# Designing a minibinder against the RNase P protein of Buchnera aphidicola

The target is the ribonuclease P protein component from Buchnera aphidicola.

Target sequence: MSQFSFHKKLRFISNTKFYFTCNKKNKIYTKNFVLLANFNFLNFPRLSISISKKNIKKSHDRNRIKRIIRESFRLFQNNLKYMDFFFDCKKNVHLYDNKIIFYFLRKLWFMKKN

Starting binder: DFEELQELVEEIEDILIKAGGKLTPEAAEEFEEAVKRFKRFVKKNGLDDEEEIEELEELISIVFGNSEDAKILKKLLNQ

In silico complex, binder last:
Amino acid sequence: MSQFSFHKKLRFISNTKFYFTCNKKNKIYTKNFVLLANFNFLNFPRLSISISKKNIKKSHDRNRIKRIIRESFRLFQNNLKYMDFFFDCKKNVHLYDNKIIFYFLRKLWFMKKN
Amino acid sequence: DFEELQELVEEIEDILIKAGGKLTPEAAEEFEEAVKRFKRFVKKNGLDDEEEIEELEELISIVFGNSEDAKILKKLLNQ
Repeated sequence: MSQFSFHKKLRFISNTKFYFTCNKKNKIYTKNFVLLANFNFLNFPRLSISISKKNIKKSHDRNRIKRIIRESFRLFQNNLKYMDFFFDCKKNVHLYDNKIIFYFLRKLWFMKKN
Repeated sequence: DFEELQELVEEIEDILIKAGGKLTPEAAEEFEEAVKRFKRFVKKNGLDDEEEIEELEELISIVFGNSEDAKILKKLLNQ
């Protein structure tokens, strides 16, 4: 396995408790994505993705975006804080090509908090 | 503040993506004006824009490749 593989242990199932316990400073809303993060007590980051049918109607589009999000997480995982990251995307993200989606995701992963 | 800086960068990004690899005179004017607003804000607030410039150059390359249009846009971005 490559050092950048997306192992089962890197996944988690988000719930309503996760959303309401997320600190405001760890909630990032951009034009294209919603990213929520909570510190975990593990020594690695985890990822959950839930793309609303309301925002992205077609299943194949949601699956394409999920795959790109997972790829970005996999590539950058050693640079991330030990947090549980929850992703959703906003409307029209499926209209970008893969390179543009990845561009926005890379910016999002390394966005400074203020 | 951070929100205004983000909005200024997003405006430039939207212009580049909308142009879709073809730099019309209208798109070039919109881009130049958006860059002027961005640079003014950075200067007014004493900010370092190196990271934002690098990101925007990457997006120019994604959208316009290594074209003459990409060279023009990068020159305008770095004035």

Every structure and outcome here reflects how a prediction model sees the interface, and none comes from a lab measurement.

## Helices 1 and 3 around target Tyr103

The first variant changes binder Glu13 to Leu, Glu55 to Asp and Ile62 to Tyr. All three original residues contact target Tyr103, and both glutamates form salt bridges with target Lys107. What follows for predicted binding is a large impairment, so the starting design remains the running best. No reliable pose emerges. One plausible cause is that leucine cannot make Glu13's salt bridge or its hydrogen bond to the tyrosine.

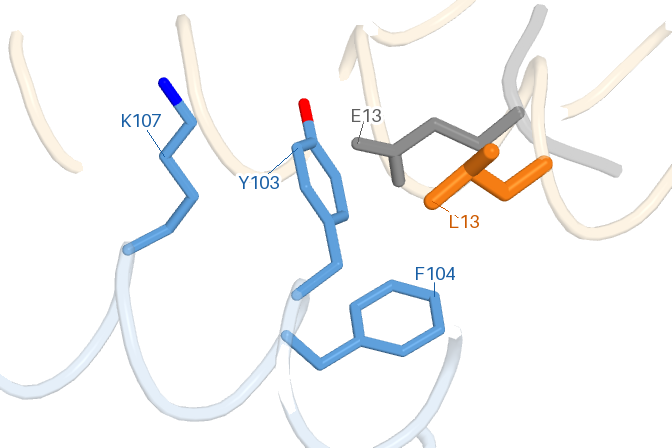
Glu13 to Leu near target Tyr103, Phe104 and Lys107, with the old side chain gray, the new one orange and target residues blue. Here and below, any dashes link polar atoms that lie close in one sampled model; the description keeps to bonds found in a majority of the models.

Next come binder Glu10 to Asn, Glu13 to Arg and Leu59 to Ile. Glu10 grazes target Lys31, while Glu13 and Leu59 rest against target Tyr103. Swapping these in is predicted to leave a far weaker binder, with no dependable placement. Arginine puts a positive charge where an acid paired with target Lys107, so repulsion may contribute.

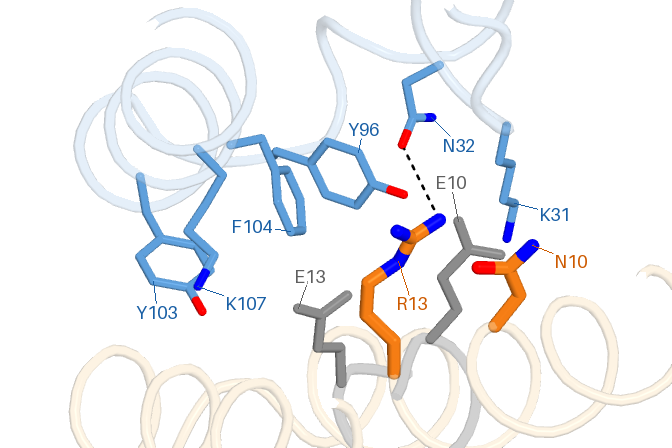
Glu13 to Arg and Glu10 to Asn, with target Lys31, Tyr103 and Lys107.

Binder Glu13 to Arg now accompanies Phe2 to Thr and Val9 to Gln. Phe2 lies against target Met111, and Val9 just reaches target Lys107. Relative to the running best, the modelled interaction is much weaker, and its geometry is uncertain. The charge reversal is again a suspect, as is the loss of an aromatic ring.

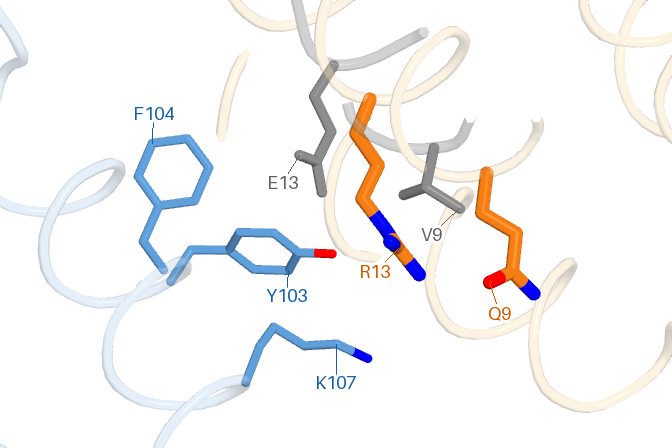
Glu13 to Arg and Val9 to Gln beside target Tyr103, Phe104 and Lys107.

The binder is changed by Glu13 to Leu and Leu59 to Tyr, at two positions touching target Tyr103. Predicted binding suffers badly, and the model cannot settle on a pose. Besides removing the acid, this variant may crowd the target tyrosine with a second ring.

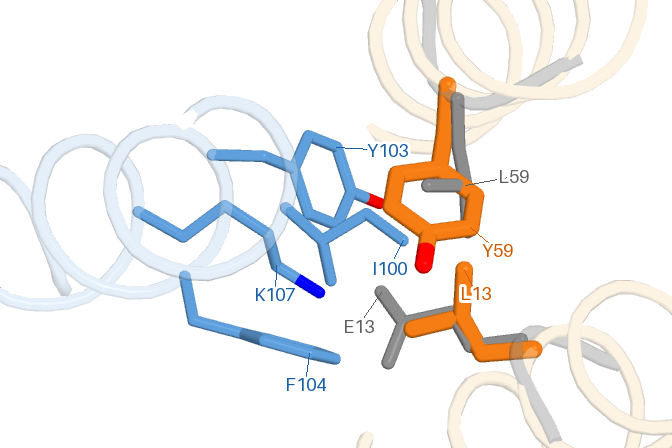
Glu13 to Leu and Leu59 to Tyr, overlaid on the earlier pose with target Ile100, Tyr103 and Lys107.

Another variant takes binder Asp1 to Ser and Glu58 to Met. Asp1 has no lasting target contact, whereas Glu58 leans on target Tyr103 and forms a salt bridge with target Arg106. The result is predicted to be a stronger binder and becomes the running best.

Met58 packs against both of those target residues, while Ser1 stays uninvolved. Binder Glu55 loses its salt bridge to target Lys107 and its backbone hydrogen bond with target Tyr103. Flexible, nonpolar packing at position 58 may be worth more than the lost charge pairs, though the methionine is not tested alone.

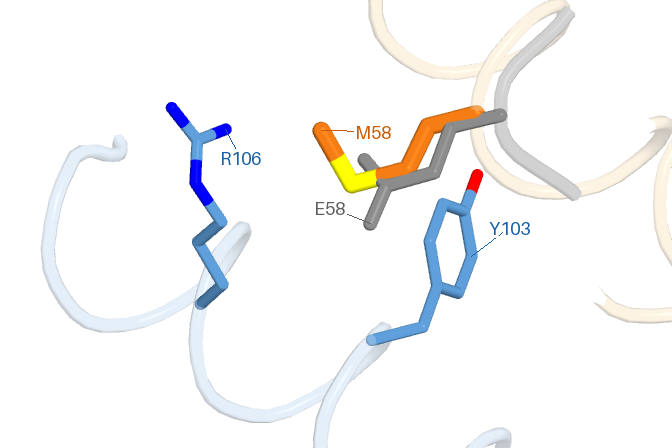
Glu58 to Met beside target Tyr103 and Arg106.

On that background come binder Phe2 to Trp, Glu13 to Asp and Glu55 to Asp. Phe2 touches target Met111, and both glutamates contact target Lys107. The computed interaction is far weaker than the running best's, with no trustworthy pose. Each replacement keeps its chemical class, so altered size or reach may be responsible.

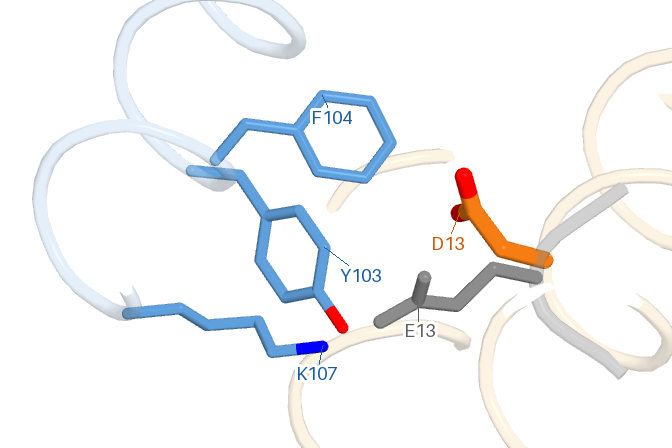
Glu13 to Asp, overlaid on the earlier pose with target Tyr103, Phe104 and Lys107.

The binder next receives Leu16 to Ile, Glu51 to Gln and Glu55 to Asp. Leu16 makes no consistent contact, Glu51 brushes target Phe110 and Lys112, and Glu55 lies along target Lys107. What follows is an enhancement of predicted binding, and all three are carried forward.

Asp55 packs against target Tyr103 and Lys107 and restores the backbone hydrogen bond with the tyrosine. Neither Ile16 nor Gln51 engages the target steadily. Elsewhere, binder Phe2 gains target Lys113, and binder Gln6 hydrogen-bonds to the backbone of target Tyr29. These distant gains suggest that the binder seats itself a little differently, although no single replacement can be credited.

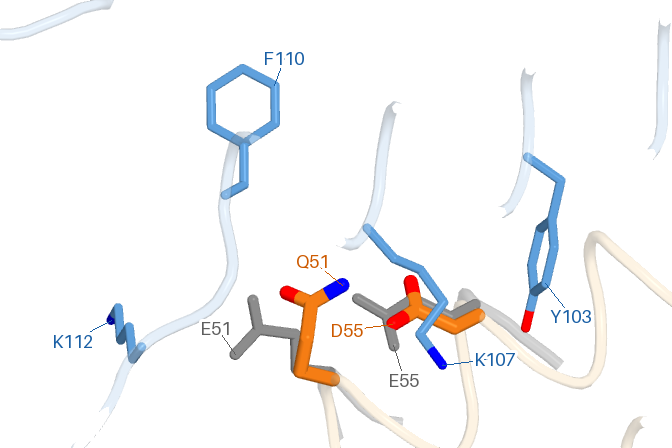
Glu55 to Asp and Glu51 to Gln, with target Tyr103, Lys107, Phe110 and Lys112.

## Target Lys107 and the flanking loops

This variant combines binder Gln6 to Met, Glu13 to Gln and Leu56 to Met. Gln6 bonds to target Tyr29, Glu13 holds target Tyr103 and Lys107, and Leu56 skims target Tyr103. Swapping them in leaves a binder expected to be far weaker.

Met6 rests on target Thr30 without the hydrogen bond, and Gln13 keeps only glancing contacts. Target Lys107 pairs with binder Glu52 and Asp55 instead. Since glutamine is about the size of glutamate but neutral, the charge at position 13 probably matters.

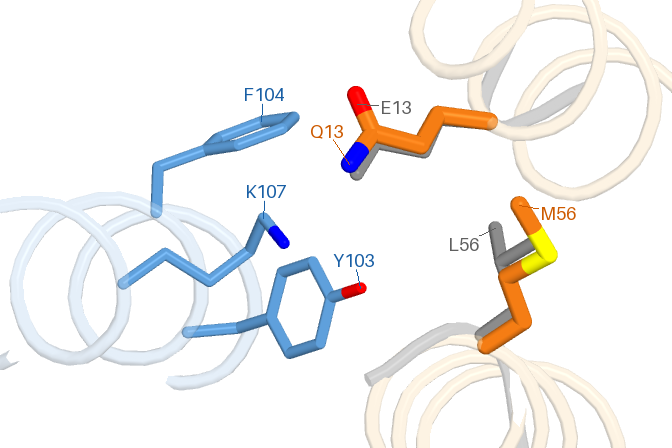
Glu13 to Gln and Leu56 to Met near target Tyr103, Phe104 and Lys107.

Next are binder Asp55 to Tyr and Ile62 to Glu. Both old residues touch target Tyr103, with Asp55 also on target Lys107 and Ile62 on target Lys99. Relative to the running best, the predicted interaction is much weaker, and no clear pose is found. Added bulk at 55 or a charge replacing nonpolar packing at 62 could explain it.

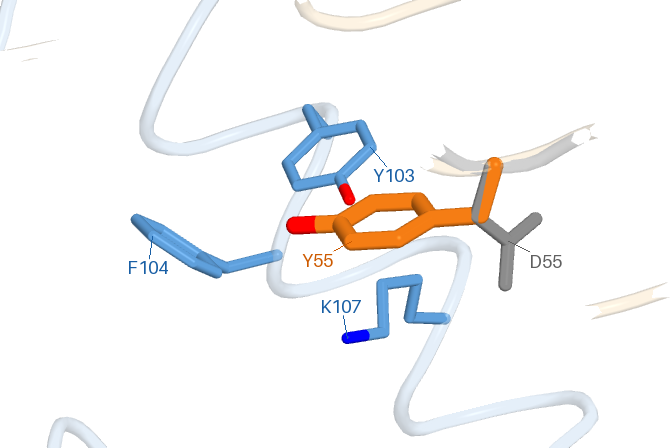
Asp55 to Tyr, overlaid on the earlier pose with target Tyr103, Phe104 and Lys107.

The same two binder residues are then changed by Asp55 to Trp and Ile62 to Tyr. Computed binding is heavily impaired. Both rings keep the old partners, and Trp55 and binder Gln51 add target Phe110. However, binder Phe2 loses target Lys113, and binder Gln6 loses its hydrogen bond. Bulk on helix 3 may gain local packing at the expense of helix 1.

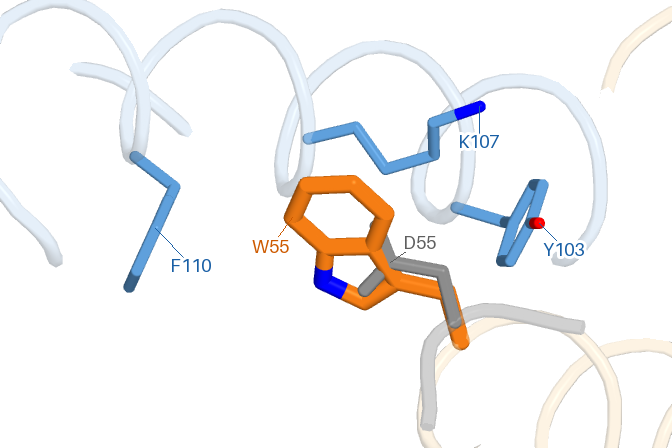
Asp55 to Trp beside target Tyr103, Lys107 and Phe110.

Within helix 1, a variant takes binder Phe2 to Trp, Glu10 to Leu and Glu13 to Asp. Phe2 spans target Met111 and Lys113, Glu10 grazes target Thr30 and Lys31, and Glu13 bridges target Tyr103 and Lys107. The prediction is a weaker binder.

Asp13 preserves the glutamate's interactions and adds target Phe104, which Leu10 only brushes. Trp2 keeps just the methionine, Gln6's hydrogen bond disappears, and binder Ile62 leaves target Lys99. This points tentatively to positions 2 and 10.

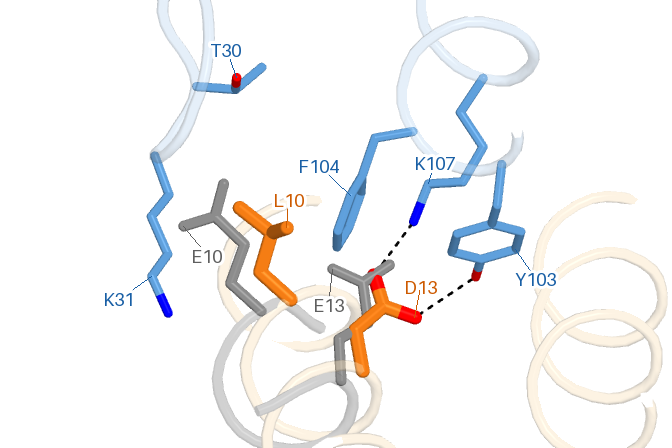
Glu13 to Asp and Glu10 to Leu, with target Thr30, Lys31, Tyr103, Phe104 and Lys107.

On helix 3 come binder Leu56 to Tyr and Leu59 to Glu. The first leucine skims target Tyr103 and the second packs against it. These replacements make the modelled interaction far weaker and leave the docking unresolved. A carboxylate is probably a poor substitute for leucine against the ring, and the added tyrosine may not fit.

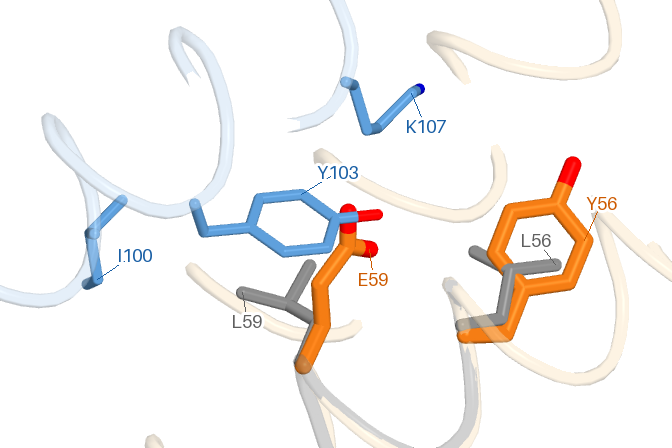
Leu59 to Glu and Leu56 to Tyr, overlaid on the earlier pose with target Ile100, Tyr103 and Lys107.

The binder is changed by Phe2 to Trp and Glu13 to Arg, altering the partners of target Met111 and Lys107, respectively. What follows is a steep drop in predicted binding, without a reliable pose. As in the earlier arginine variants, like charges facing each other are a likely factor.

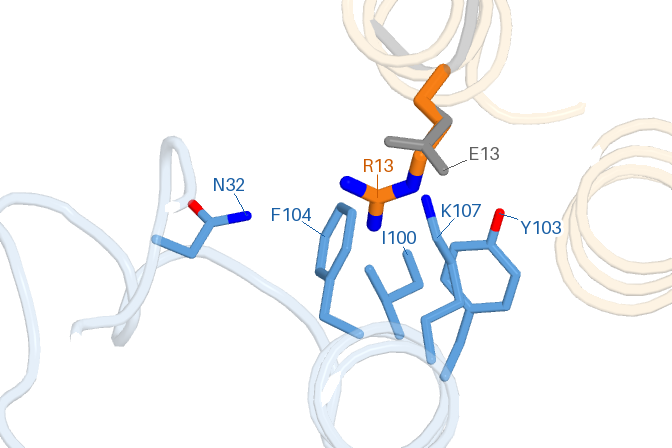
Glu13 to Arg, overlaid on the earlier pose with target Tyr103, Phe104 and Lys107.

Binder Glu10 to Phe and Leu56 to Asn replace residues with only faint contacts, the first with target Thr30 and Lys31, the second with target Tyr103. Swapping them in gives a far weaker binder in the prediction. Phe10 finds no stable partner, and Asn56 remains marginal. Binder Phe2 loses target Lys113, and binder Gln6 loses its bond to target Tyr29. The local contacts do not explain so large an effect.

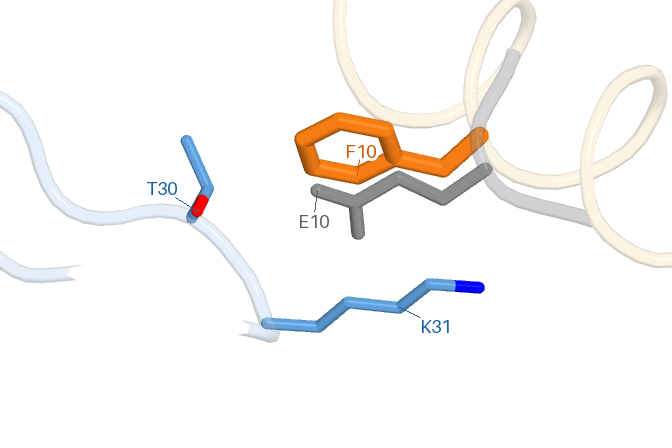
Glu10 to Phe near target Thr30 and Lys31.

## The target helix and the binder's supporting scaffold

This variant joins binder Glu13 to Asp with Glu29 to Arg and Leu73 to Ala. Glu13 holds target Tyr103 and Lys107, while the other two, on binder helices 2 and 4, have no regular target contact. Relative to the running best, the predicted interaction is stronger, and all three replacements are kept.

Asp13 retains the hydrogen bond and salt bridge and adds packing against target Phe104, while binder Asp55 stops packing on target Tyr103. Arg29 and Ala73 stay out of the interface. The shorter acid may fit more snugly, but it also appears in two losing variants, so the accompanying replacements probably matter.

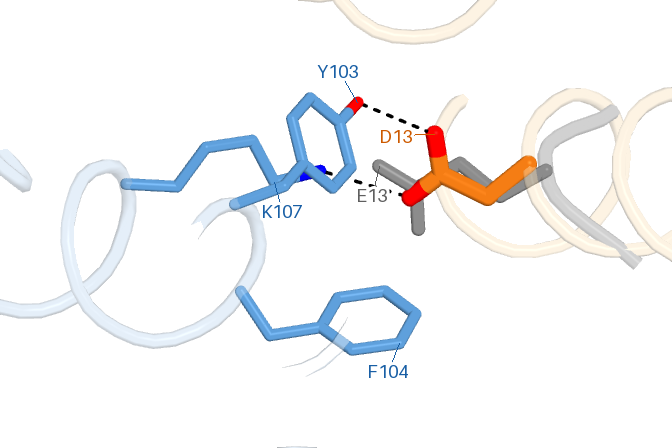
Glu13 to Asp beside target Tyr103, Phe104 and Lys107.

The binder is then changed by Gln6 to Asn, Asp55 to His and Leu56 to Gln. The old residues respectively bond to target Tyr29, lean on target Lys107 and graze target Tyr103. Predicted binding is impaired.

His55 touches target Tyr103, Lys107 and Phe110, and Gln56 stays peripheral. Asn6 loses the hydrogen bond, perhaps because it is too short. Binder Phe2 also loses target Lys113, and binder Asp13 loses target Phe104, so extra helix 3 contacts again seem not to repay losses on helix 1.

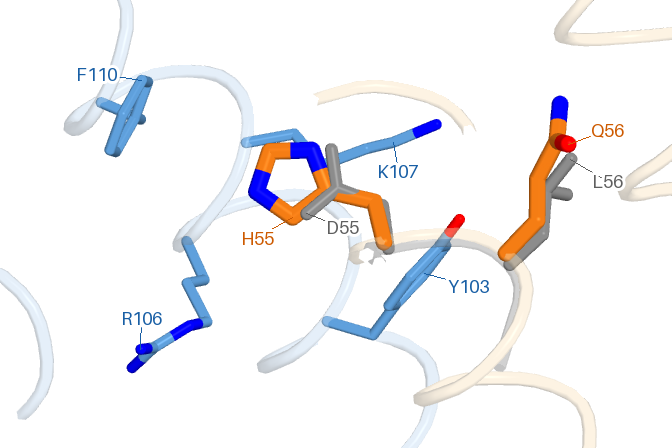
Asp55 to His and Leu56 to Gln, with target Tyr103, Arg106, Lys107 and Phe110.

Next come binder Asp14 to Ser, Asp55 to Gln and Leu59 to Asn. Asp14 forms a salt bridge with target Lys31, and the others pack against target Lys107 and Tyr103, respectively. The swap is expected to leave a much weaker binder, and the model cannot place it with confidence. Removing a charge pair and a nonpolar contact together is a plausible cause.

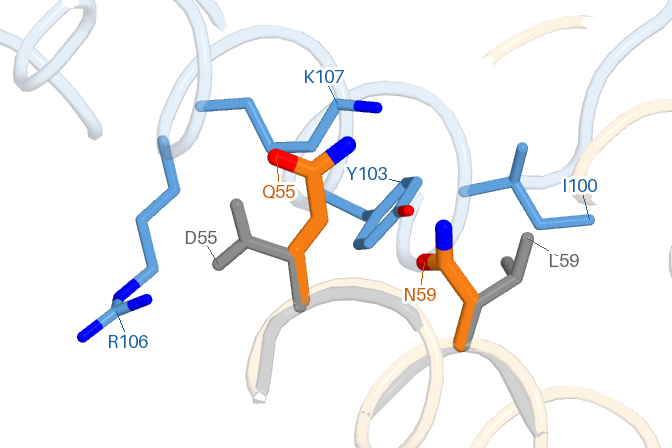
Asp55 to Gln and Leu59 to Asn, overlaid on the earlier pose with target Tyr103, Arg106 and Lys107.

Binder Leu47 to Ile, Glu54 to Ala and Lys71 to Arg all affect residues without sustained target contact. The computed interaction is neither clearly stronger nor weaker, and the running best stays. The new residues are equally uninvolved, which probably explains the tolerance.

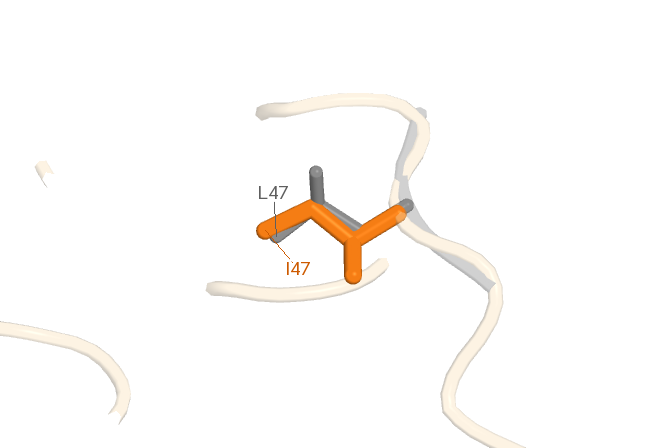
Leu47 to Ile, with no target residue near enough to draw.

Another variant takes binder Phe2 to Glu, Ile17 to Val and Glu33 to Lys. Phe2 covers target Met111 and Lys113, Ile17 nestles among target Tyr96, Ile100 and Phe104, and Glu33 has no steady target partner. What follows is a decline in modelled binding.

Neither Glu2 nor Lys33 holds the target, and Val17 no longer reaches target Phe104. Binder Asp13 stops packing on target Tyr103, although binder Asp55 regains it. Reduced nonpolar coverage along helix 1 is the likely cost.

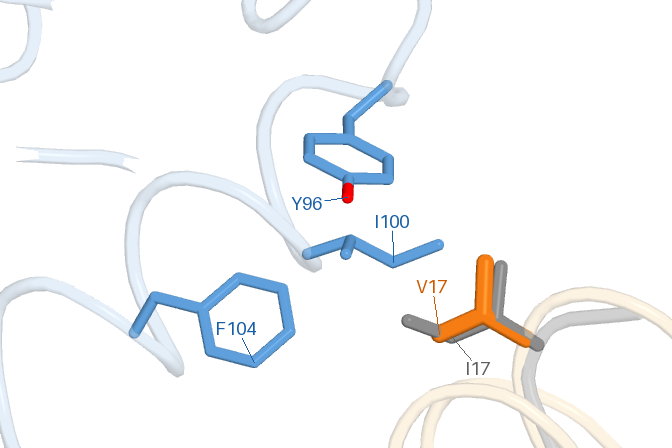
Ile17 to Val among target Tyr96, Ile100 and Phe104.

## The whole interface

The best design overall carries Asp1 to Ser, Glu13 to Asp, Leu16 to Ile, Glu29 to Arg, Glu51 to Gln, Glu55 to Asp, Glu58 to Met and Leu73 to Ala. It is predicted to bind far better than the start, with a confidently modelled interface.

Final binder: SFEELQELVEEIDDIIIKAGGKLTPEAAREFEEAVKRFKRFVKKNGLDDEQEIEDLEMLISIVFGNSEDAKIAKKLLNQ

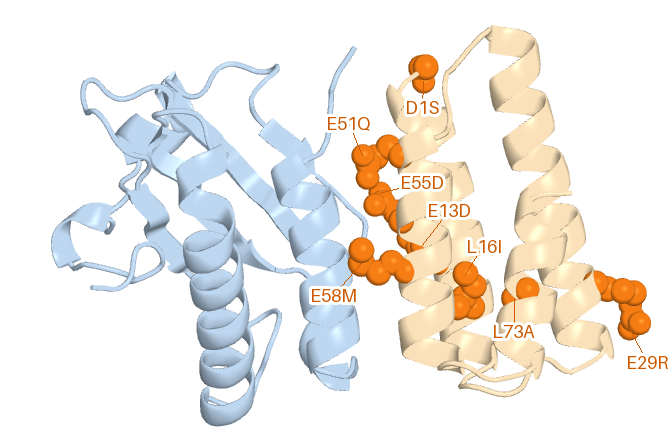
The final complex, with the target pale blue, the binder pale orange and side chains that differ from the start as orange spheres.

The predictions favor a binder that surrounds target Tyr103. On helix 1, that means an acid at binder position 13 to hydrogen-bond with the tyrosine and pair with target Lys107. On helix 3, it means medium-sized nonpolar side chains, binder Met58, Leu59 and Ile62, with a compact Asp55 against the lysine.

The rest of binder helix 1 extends the interface. Ile17 covers target Tyr96, Ile100 and Phe104, and Phe2 lies on target Met111 and Lys113. Gln6 and Glu10 hydrogen-bond to the backbones of target Tyr29 and Lys31, respectively, and Asp14 pairs with the latter's charge.

The predictions disfavor a neutral or positive residue at binder position 13, rings at 55, 59 or 62, polar residues at 59 or 62, and replacing Phe2 or Gln6. Even the lightly touching positions 10 and 56 deserve caution. Because every variant combines replacements, these preferences are inferences from patterns across variants.